# Side-chain requirements for a minibinder against a Lysobacter aldehyde-activating protein

The target is an aldehyde-activating protein from Lysobacter, or possibly one domain of it.

Target sequence: MSDPHPNLLPGGCHCGAVRLEFATALTPQDTAPRACDCDFCRKHGAAYVSDPTGRLRIRVADAAGLLAYRQGSEAALFRLCARCGVLVAVTYEQDGRLYAAVNATALDRRDAFLPAVDASPQLLSREQKIERWTRLWVGDVAVTGSG

Starting minibinder: GKTRQEKFLEKIEKFFEDDPEEYEKYYKPAFEMVIYGYAETEEEFEKLKKDPEKLEIFRRMLRGLHRLFVGDNDEEFDRLFDEVFG

Predicted structure:
């Protein structure tokens, strides 16, 4: 069997304070990010990629460098660089495990992806959203200091 | 009855009969992400099917996973895709 994560996709914010490494089975040229149609995501032009078998590492010198913004009472958090404001990911934590979807525009190979397709996850209940996130998002996620 | 998404997953599973633990851990979730991430329900799939560009993207993503995990046989994949989603 081949390596299930043959694609290593680096990225980060604009100023360099937040870096990403996304290991995935997905090939950018065969992947269309999912564009969330909520107002926050549209203001950022955000569209997400995920792979539940993949791995995401977010590196930042300290925790204050990576913001967490919650839209209303939603369980998931938008993650932004505290210095330059680039939205890098959305995360959800359950039972000590962190899940994430990556904002494709934060990946270095952002232009290799297929055009984004619309998604309407806001039609789902809170419980349905959580079930979807834990099933579909990256399930091996860590936020670490770069030192 | 079973949804088209469920039927497709049943057919894909047959390619991994020799390594069911690896299928469950590494391959099934990737296929599920594409299938349910872009067409969770039959109703959502019907909407996707009415947009030829989005349907082709859906096919390409699944074909890519088939190439990676099963093998470079696009004809086999396209027959399976058309049988279930066509």

All structures here are computed, and each effect comes from comparing modelled interfaces, not from measurement.

## Helix 2 and the target surface around Arg34 and Pro52

The first step, G37F in binder helix 2, is predicted to diminish binding. The backbone of Gly37 hydrogen-bonds to target Arg132. Phenylalanine loses that bond and instead lies against target Arg34, Arg132 and Leu136, while binder Met33 comes away from target Ser50 and Leu136. New helix 4 contacts with target Val117 and Asp30 do not compensate. The ring probably takes up room that the helix needs for a close approach, and the starting design remains the incumbent.

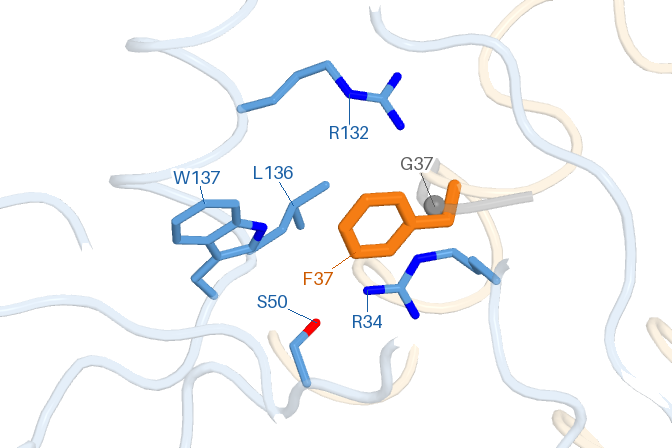
G37F near target Arg34, Arg132 and Leu136, with the old side chain in gray, the new one in orange and target residues in blue. Dashes in these pictures mark polar contacts in a single prediction; only those that persist from model to model count as bonds in the text.

M33Q, in the same helix, also lowers predicted binding and is dropped. Met33 nestles among target Leu26, Ser50, Pro52 and Leu136. Glutamine hydrogen-bonds to target Arg34 and the Ser50 backbone but gives up both leucines. In this largely nonpolar site, the new bonds apparently cannot repay the lost hydrophobic contact and the cost of stripping water from an amide.

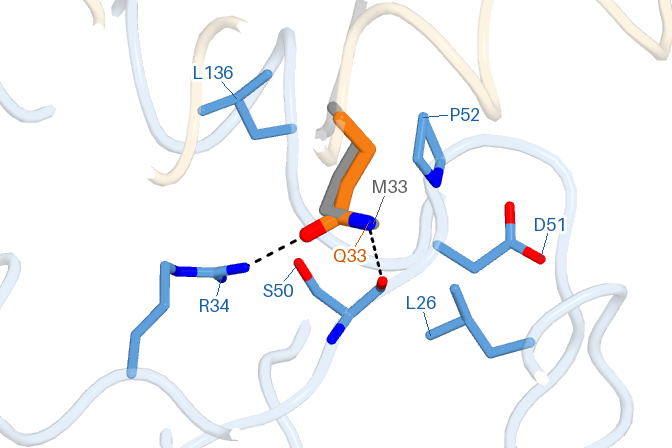
M33Q among target Leu26, Arg34, Ser50, Pro52 and Leu136.

With K25R, predicted binding is essentially unchanged. Lysine and arginine at this helix 2 position both merely graze target Thr53, so exchanging one long cation for another has little to act on. The incumbent keeps Lys25.

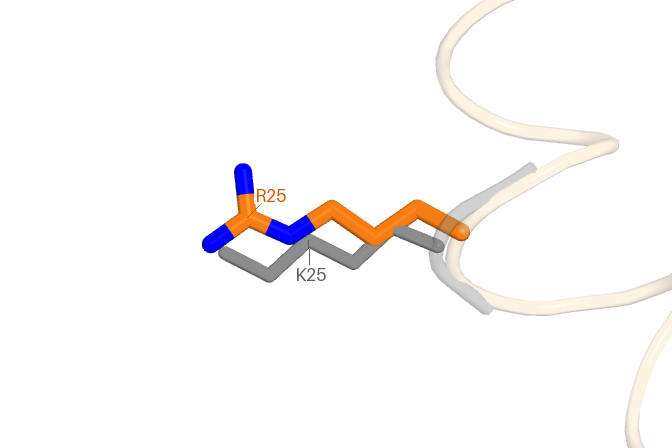
K25R, with no target residue near enough to be drawn.

## Helix 4, Tyr38 and the target loop from Ala25 to Pro33

The fourth step, G64Y in helix 4, is predicted to boost binding. Gly64 only brushes target Asp30, whereas tyrosine lies against Thr27 and Asp30 and hydrogen-bonds to the backbone of Ala25. Binder Leu68 loses target Pro6, and Phe69 loses Pro4 and Ala25, yet the exchange is favorable. The ring plausibly fills vacant space beside the loop, and replacing glycine may also steady the helix. This variant becomes the incumbent.

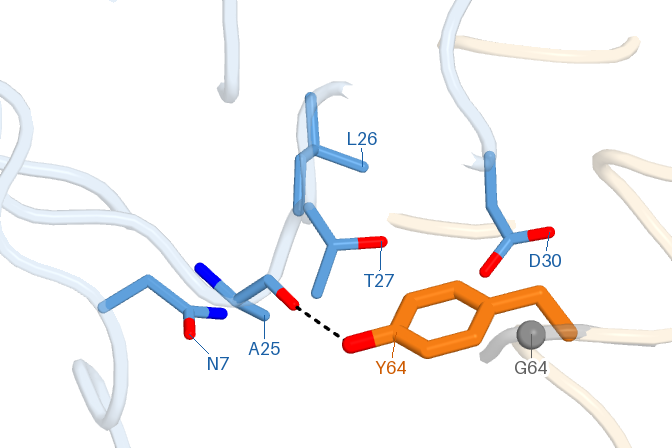
G64Y beside target Ala25, Leu26, Thr27 and Asp30.

Y38W, in helix 2, is predicted to diminish binding sharply, and the complex can no longer be modelled reliably. Tyr38 hydrogen-bonds to the backbone of target Ala32 and rests against Ala32, Arg34 and Val117. Tryptophan is still aromatic, but it is bulkier and has no hydroxyl, so it probably cannot reproduce this combination of fit and hydrogen bonding. Tyr38 stays.

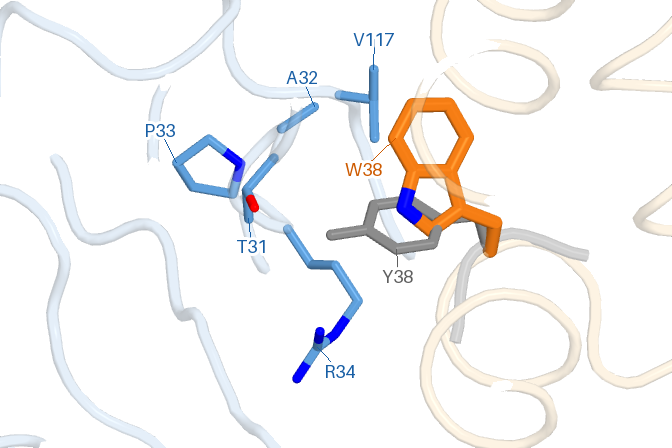
Y38W near target Ala32, Pro33, Arg34 and Val117.

A large fall in predicted binding also follows M61H, which leaves the binder's placement uncertain. In the incumbent, Met61 extends from helix 4 to target Thr31 and Ala32. A flexible, nonpolar chain can mold itself to this stretch of loop, which a rigid, polar imidazole presumably cannot. The mutation is discarded.

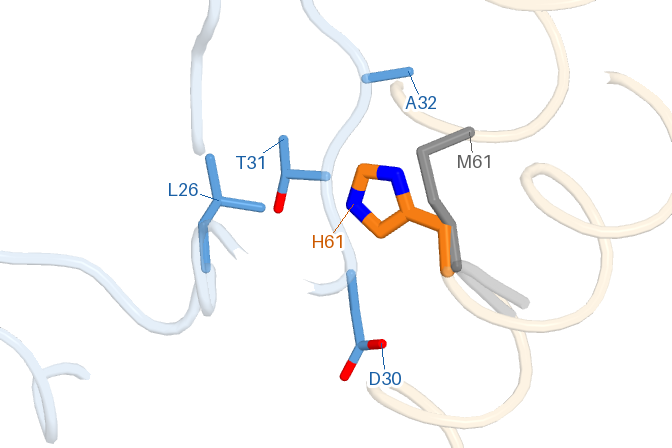
M61H facing target Asp30, Thr31 and Ala32.

M61P, at the same position, is predicted to diminish binding too, though less severely. Proline contacts target Asp30 in place of Thr31 and Ala32. Binder Ile57, Leu65 and Leu68 pick up target Ala32, Leu26 and Pro6, respectively, but Tyr64 loses its hydrogen bond to target Ala25. Proline lacks methionine's reach and has no backbone NH, so it may distort the helix as well. Met61 is retained.

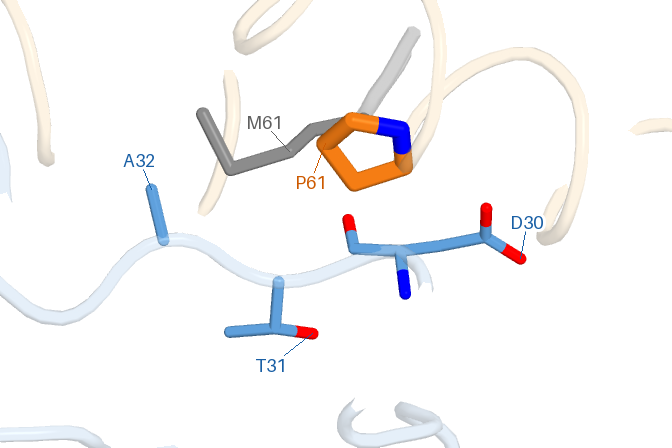
M61P beside target Asp30, Thr31 and Ala32.

## The length of helix 2

In the eighth step, Y27K is predicted to boost binding. Neither the incumbent's Tyr27 nor the new lysine holds a lasting contact with the target, and the only other change is that binder Tyr26 leaves target Pro4. The contacts do not explain the gain, although lysine might better suit an exposed helical position. The new incumbent carries both G64Y and Y27K.

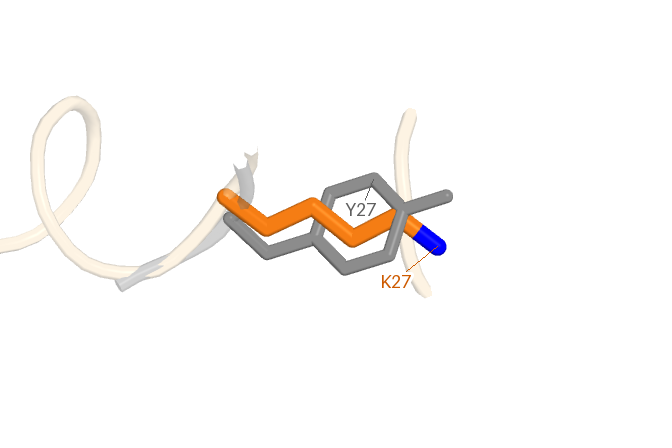
Y27K, with no target residue within drawing range.

E32G is predicted to diminish binding greatly, and no dependable arrangement of the complex emerges. Binder Glu32 has only a glancing contact with target Leu136, too little to account for such a loss. A likelier cause is that glycine loosens the helix directly beside Met33 and a turn away from Tyr36. The incumbent keeps its glutamate.

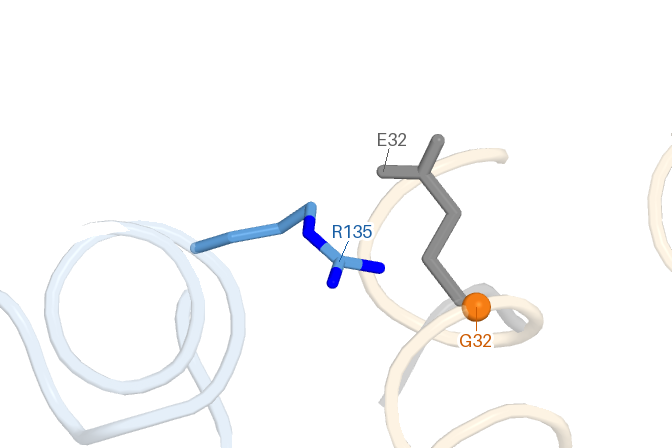
E32G near target Arg135, with the variant laid onto the earlier design's pose.

Predicted binding drops steeply with Y36E. Binder Tyr36 leans on target Arg135 and Leu136, while its backbone hydrogen-bonds to Arg132. Glutamate might seem a natural partner for these arginines, but the binder docks differently and Glu36 ends up just skimming target Arg59. This suggests that the site depends on a broad ring lying across the leucine and the arginine side chain, which a negative charge cannot replace. Tyr36 is kept.

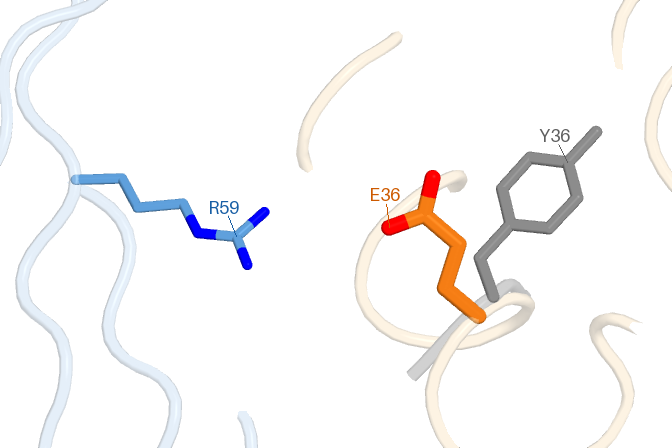
Y36E near target Arg59, with the old binder laid onto the new pose.

The eleventh step repeats Y38W, now in the presence of Lys27, and is again predicted to diminish binding sharply. No trustworthy complex takes the place of the one in which Tyr38 meets target Ala32, Arg34 and Val117. The mismatch therefore appears to be local and independent of position 27, and the incumbent stands.

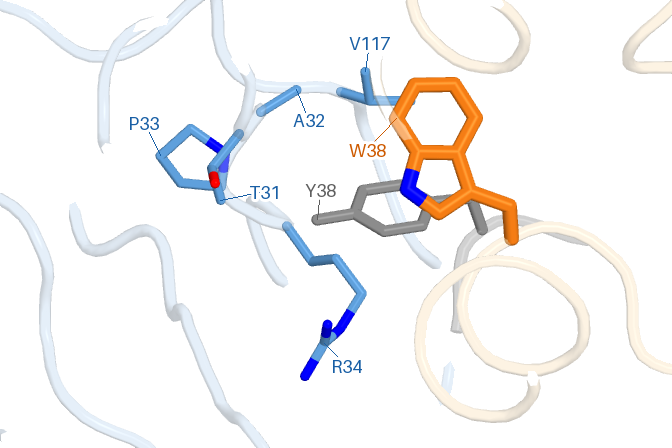
Y38W in the Lys27 background, near target Ala32, Pro33, Arg34 and Val117.

A30L is predicted to boost binding. Binder Ala30 makes only marginal contact with target Pro52 and Thr53, while leucine reaches Leu26 and Asp51. Binder Met33 loses its contact with target Ser50, evidently at tolerable cost. The longer side chain probably extends the hydrophobic patch that Met33 forms with target Leu26, and it suits a helix well. Leu30 joins Lys27 and Tyr64 in the incumbent.

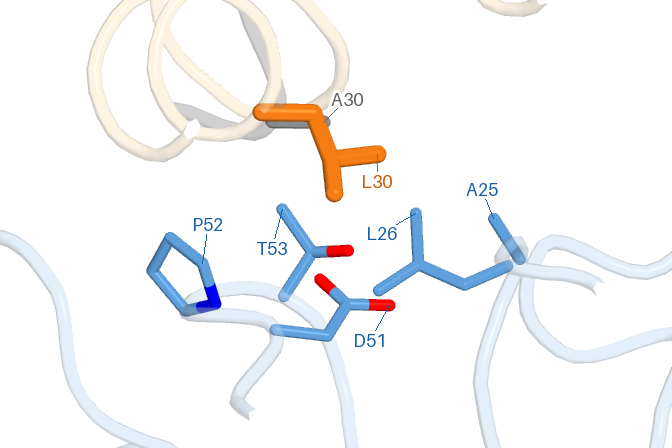
A30L among target Leu26, Asp51, Pro52 and Thr53.

## Helices 2 to 4 and the target surface from Ala25 to Leu123

Y64L, in helix 4, lowers predicted binding. By this stage Tyr64 covers target Leu26, Thr27 and Asp30 and still hydrogen-bonds to the Ala25 backbone. Leucine keeps Leu26 and Asp30 but loses Thr27 and the hydrogen bond. Binder Ile57 and Met61 also lose target Pro115 and Ala32, respectively. Hydrophobic bulk alone seems a poor substitute for tyrosine's length and polar tip, so the mutation is not adopted.

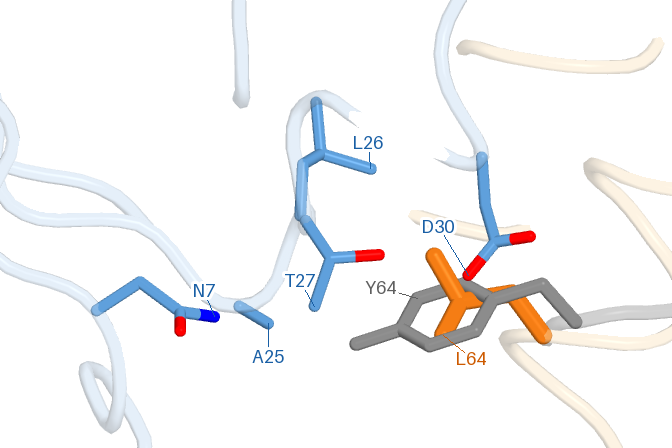
Y64L beside target Ala25, Leu26, Thr27 and Asp30.

I57M is predicted to diminish binding drastically, leaving the docking in doubt. Ile57, also in helix 4, sits against target Pro115 and Val117. Methionine is similarly nonpolar but longer, unbranched and more mobile. The site may need isoleucine's compact shape, although the size of the loss is hard to explain from these contacts alone. Ile57 remains.

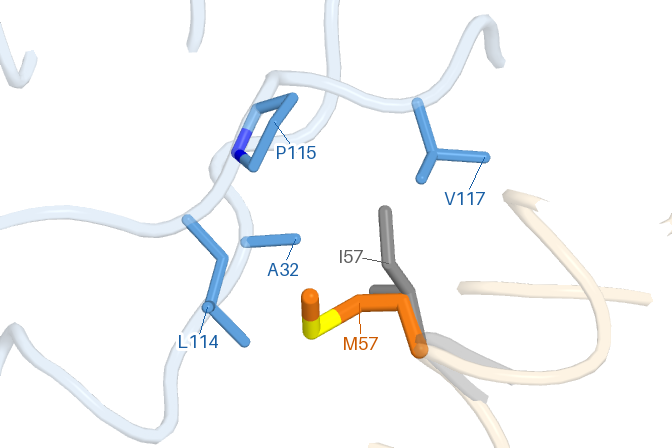
I57M near target Leu114, Pro115 and Val117, with the variant laid onto the earlier design's pose.

E44Q, in helix 3, makes no appreciable difference to predicted binding. Glutamate lightly touches target Ser120, and glutamine is just as tenuously in contact with Ser120 and Leu123. The charge seems to matter little at this edge of the interface, and the incumbent is unchanged.

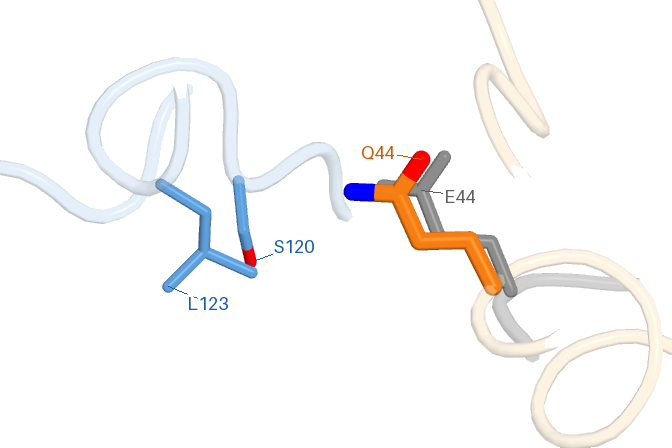
E44Q near target Ser120 and Leu123.

With Y38D, in helix 2, predicted binding falls heavily and the binder finds no credible placement. Aspartate is probably too short to make tyrosine's hydrogen bond to target Ala32, and it has no ring to lay against Arg34 and Val117. Any attraction to the arginine appears insufficient. Since both a larger aromatic and a small acid fare badly, the site seems to require tyrosine's particular size and shape, and Tyr38 is retained.

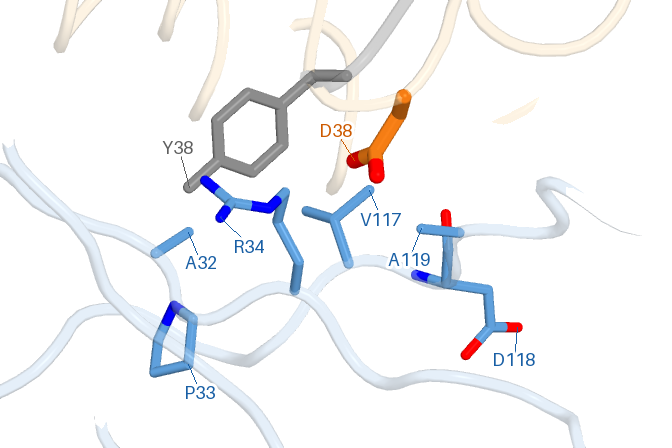
Y38D near target Ala32, Arg34, Val117 and Asp118, with the variant laid onto the earlier design's pose.

Y64E is predicted to diminish binding. Glutamate still touches target Asp30 but loses Leu26, Thr27 and the hydrogen bond to Ala25. It also places a negative charge beside the aspartate, which probably adds repulsion to the lost coverage. As with glycine and leucine, it cannot span the loop the way Tyr64 does, and the incumbent keeps the tyrosine.

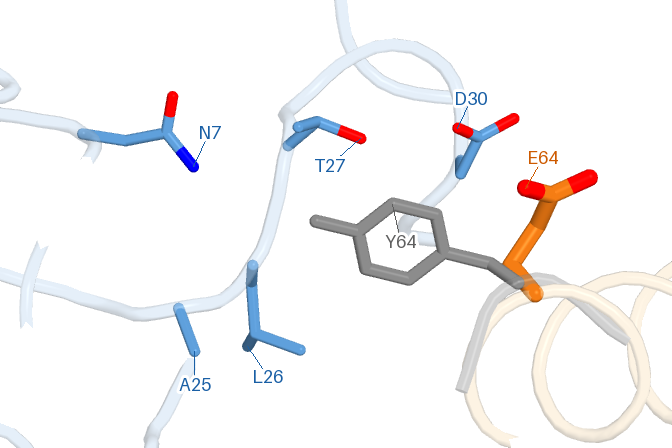
Y64E beside target Ala25, Leu26, Thr27 and Asp30.

## The interface as a whole

The best design combines G64Y, Y27K and A30L. It is predicted to bind far better than the starting design, and its interface is modelled with confidence.

Final minibinder: GKTRQEKFLEKIEKFFEDDPEEYEKYKKPLFEMVIYGYAETEEEFEKLKKDPEKLEIFRRMLRYLHRLFVGDNDEEFDRLFDEVFG

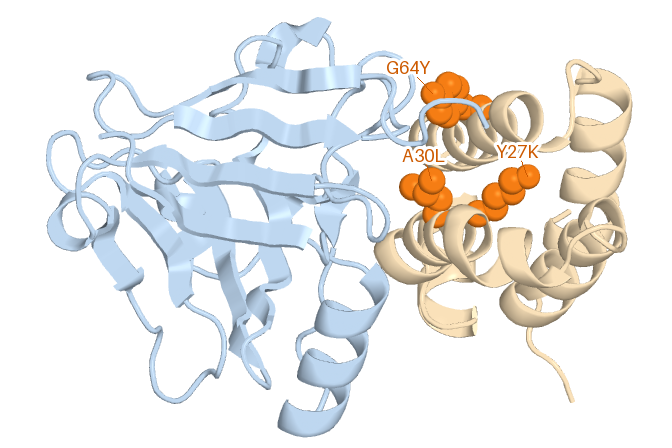
The final complex, with the target in pale blue, the binder in pale orange and the side chains that differ from the start as orange spheres.

The predictions favor a binder that grips this target with helices 2 and 4. On helix 2, nonpolar Leu30 and Met33 share target Leu26, and Met33 also reaches Pro52 and Leu136. Position 36 calls for a ring against target Arg135 and Leu136, while position 38 prefers tyrosine, which combines contact with Arg34 and Val117 with a hydrogen bond to the Ala32 backbone. On helix 4, the models favor branched Ile57 against target Pro115 and Val117, flexible Met61 against Thr31 and Ala32, and Tyr64 stretching along the loop to the Ala25 backbone.

Several other contacts support these positions, although no mutation tests them. Binder Pro29 rests on target Pro52 and Thr53, and binder Glu40, Lys54 and Arg60 form salt bridges with target Arg132, Asp118 and Asp30, respectively. Away from the core, lysine is preferred to tyrosine at position 27 for reasons the contacts leave open, and positions 25 and 44 tolerate conservative exchanges.

The predictions argue against a bulky ring in place of Gly37, polar replacements for Met33 or Met61, and acids at positions 36, 38 or 64. They also disfavor glycine at 32 and proline at 61, both of which can disturb a helix. Even chemically similar residues, such as tryptophan at 38 or methionine at 57, are best avoided where the existing shape appears to fit closely.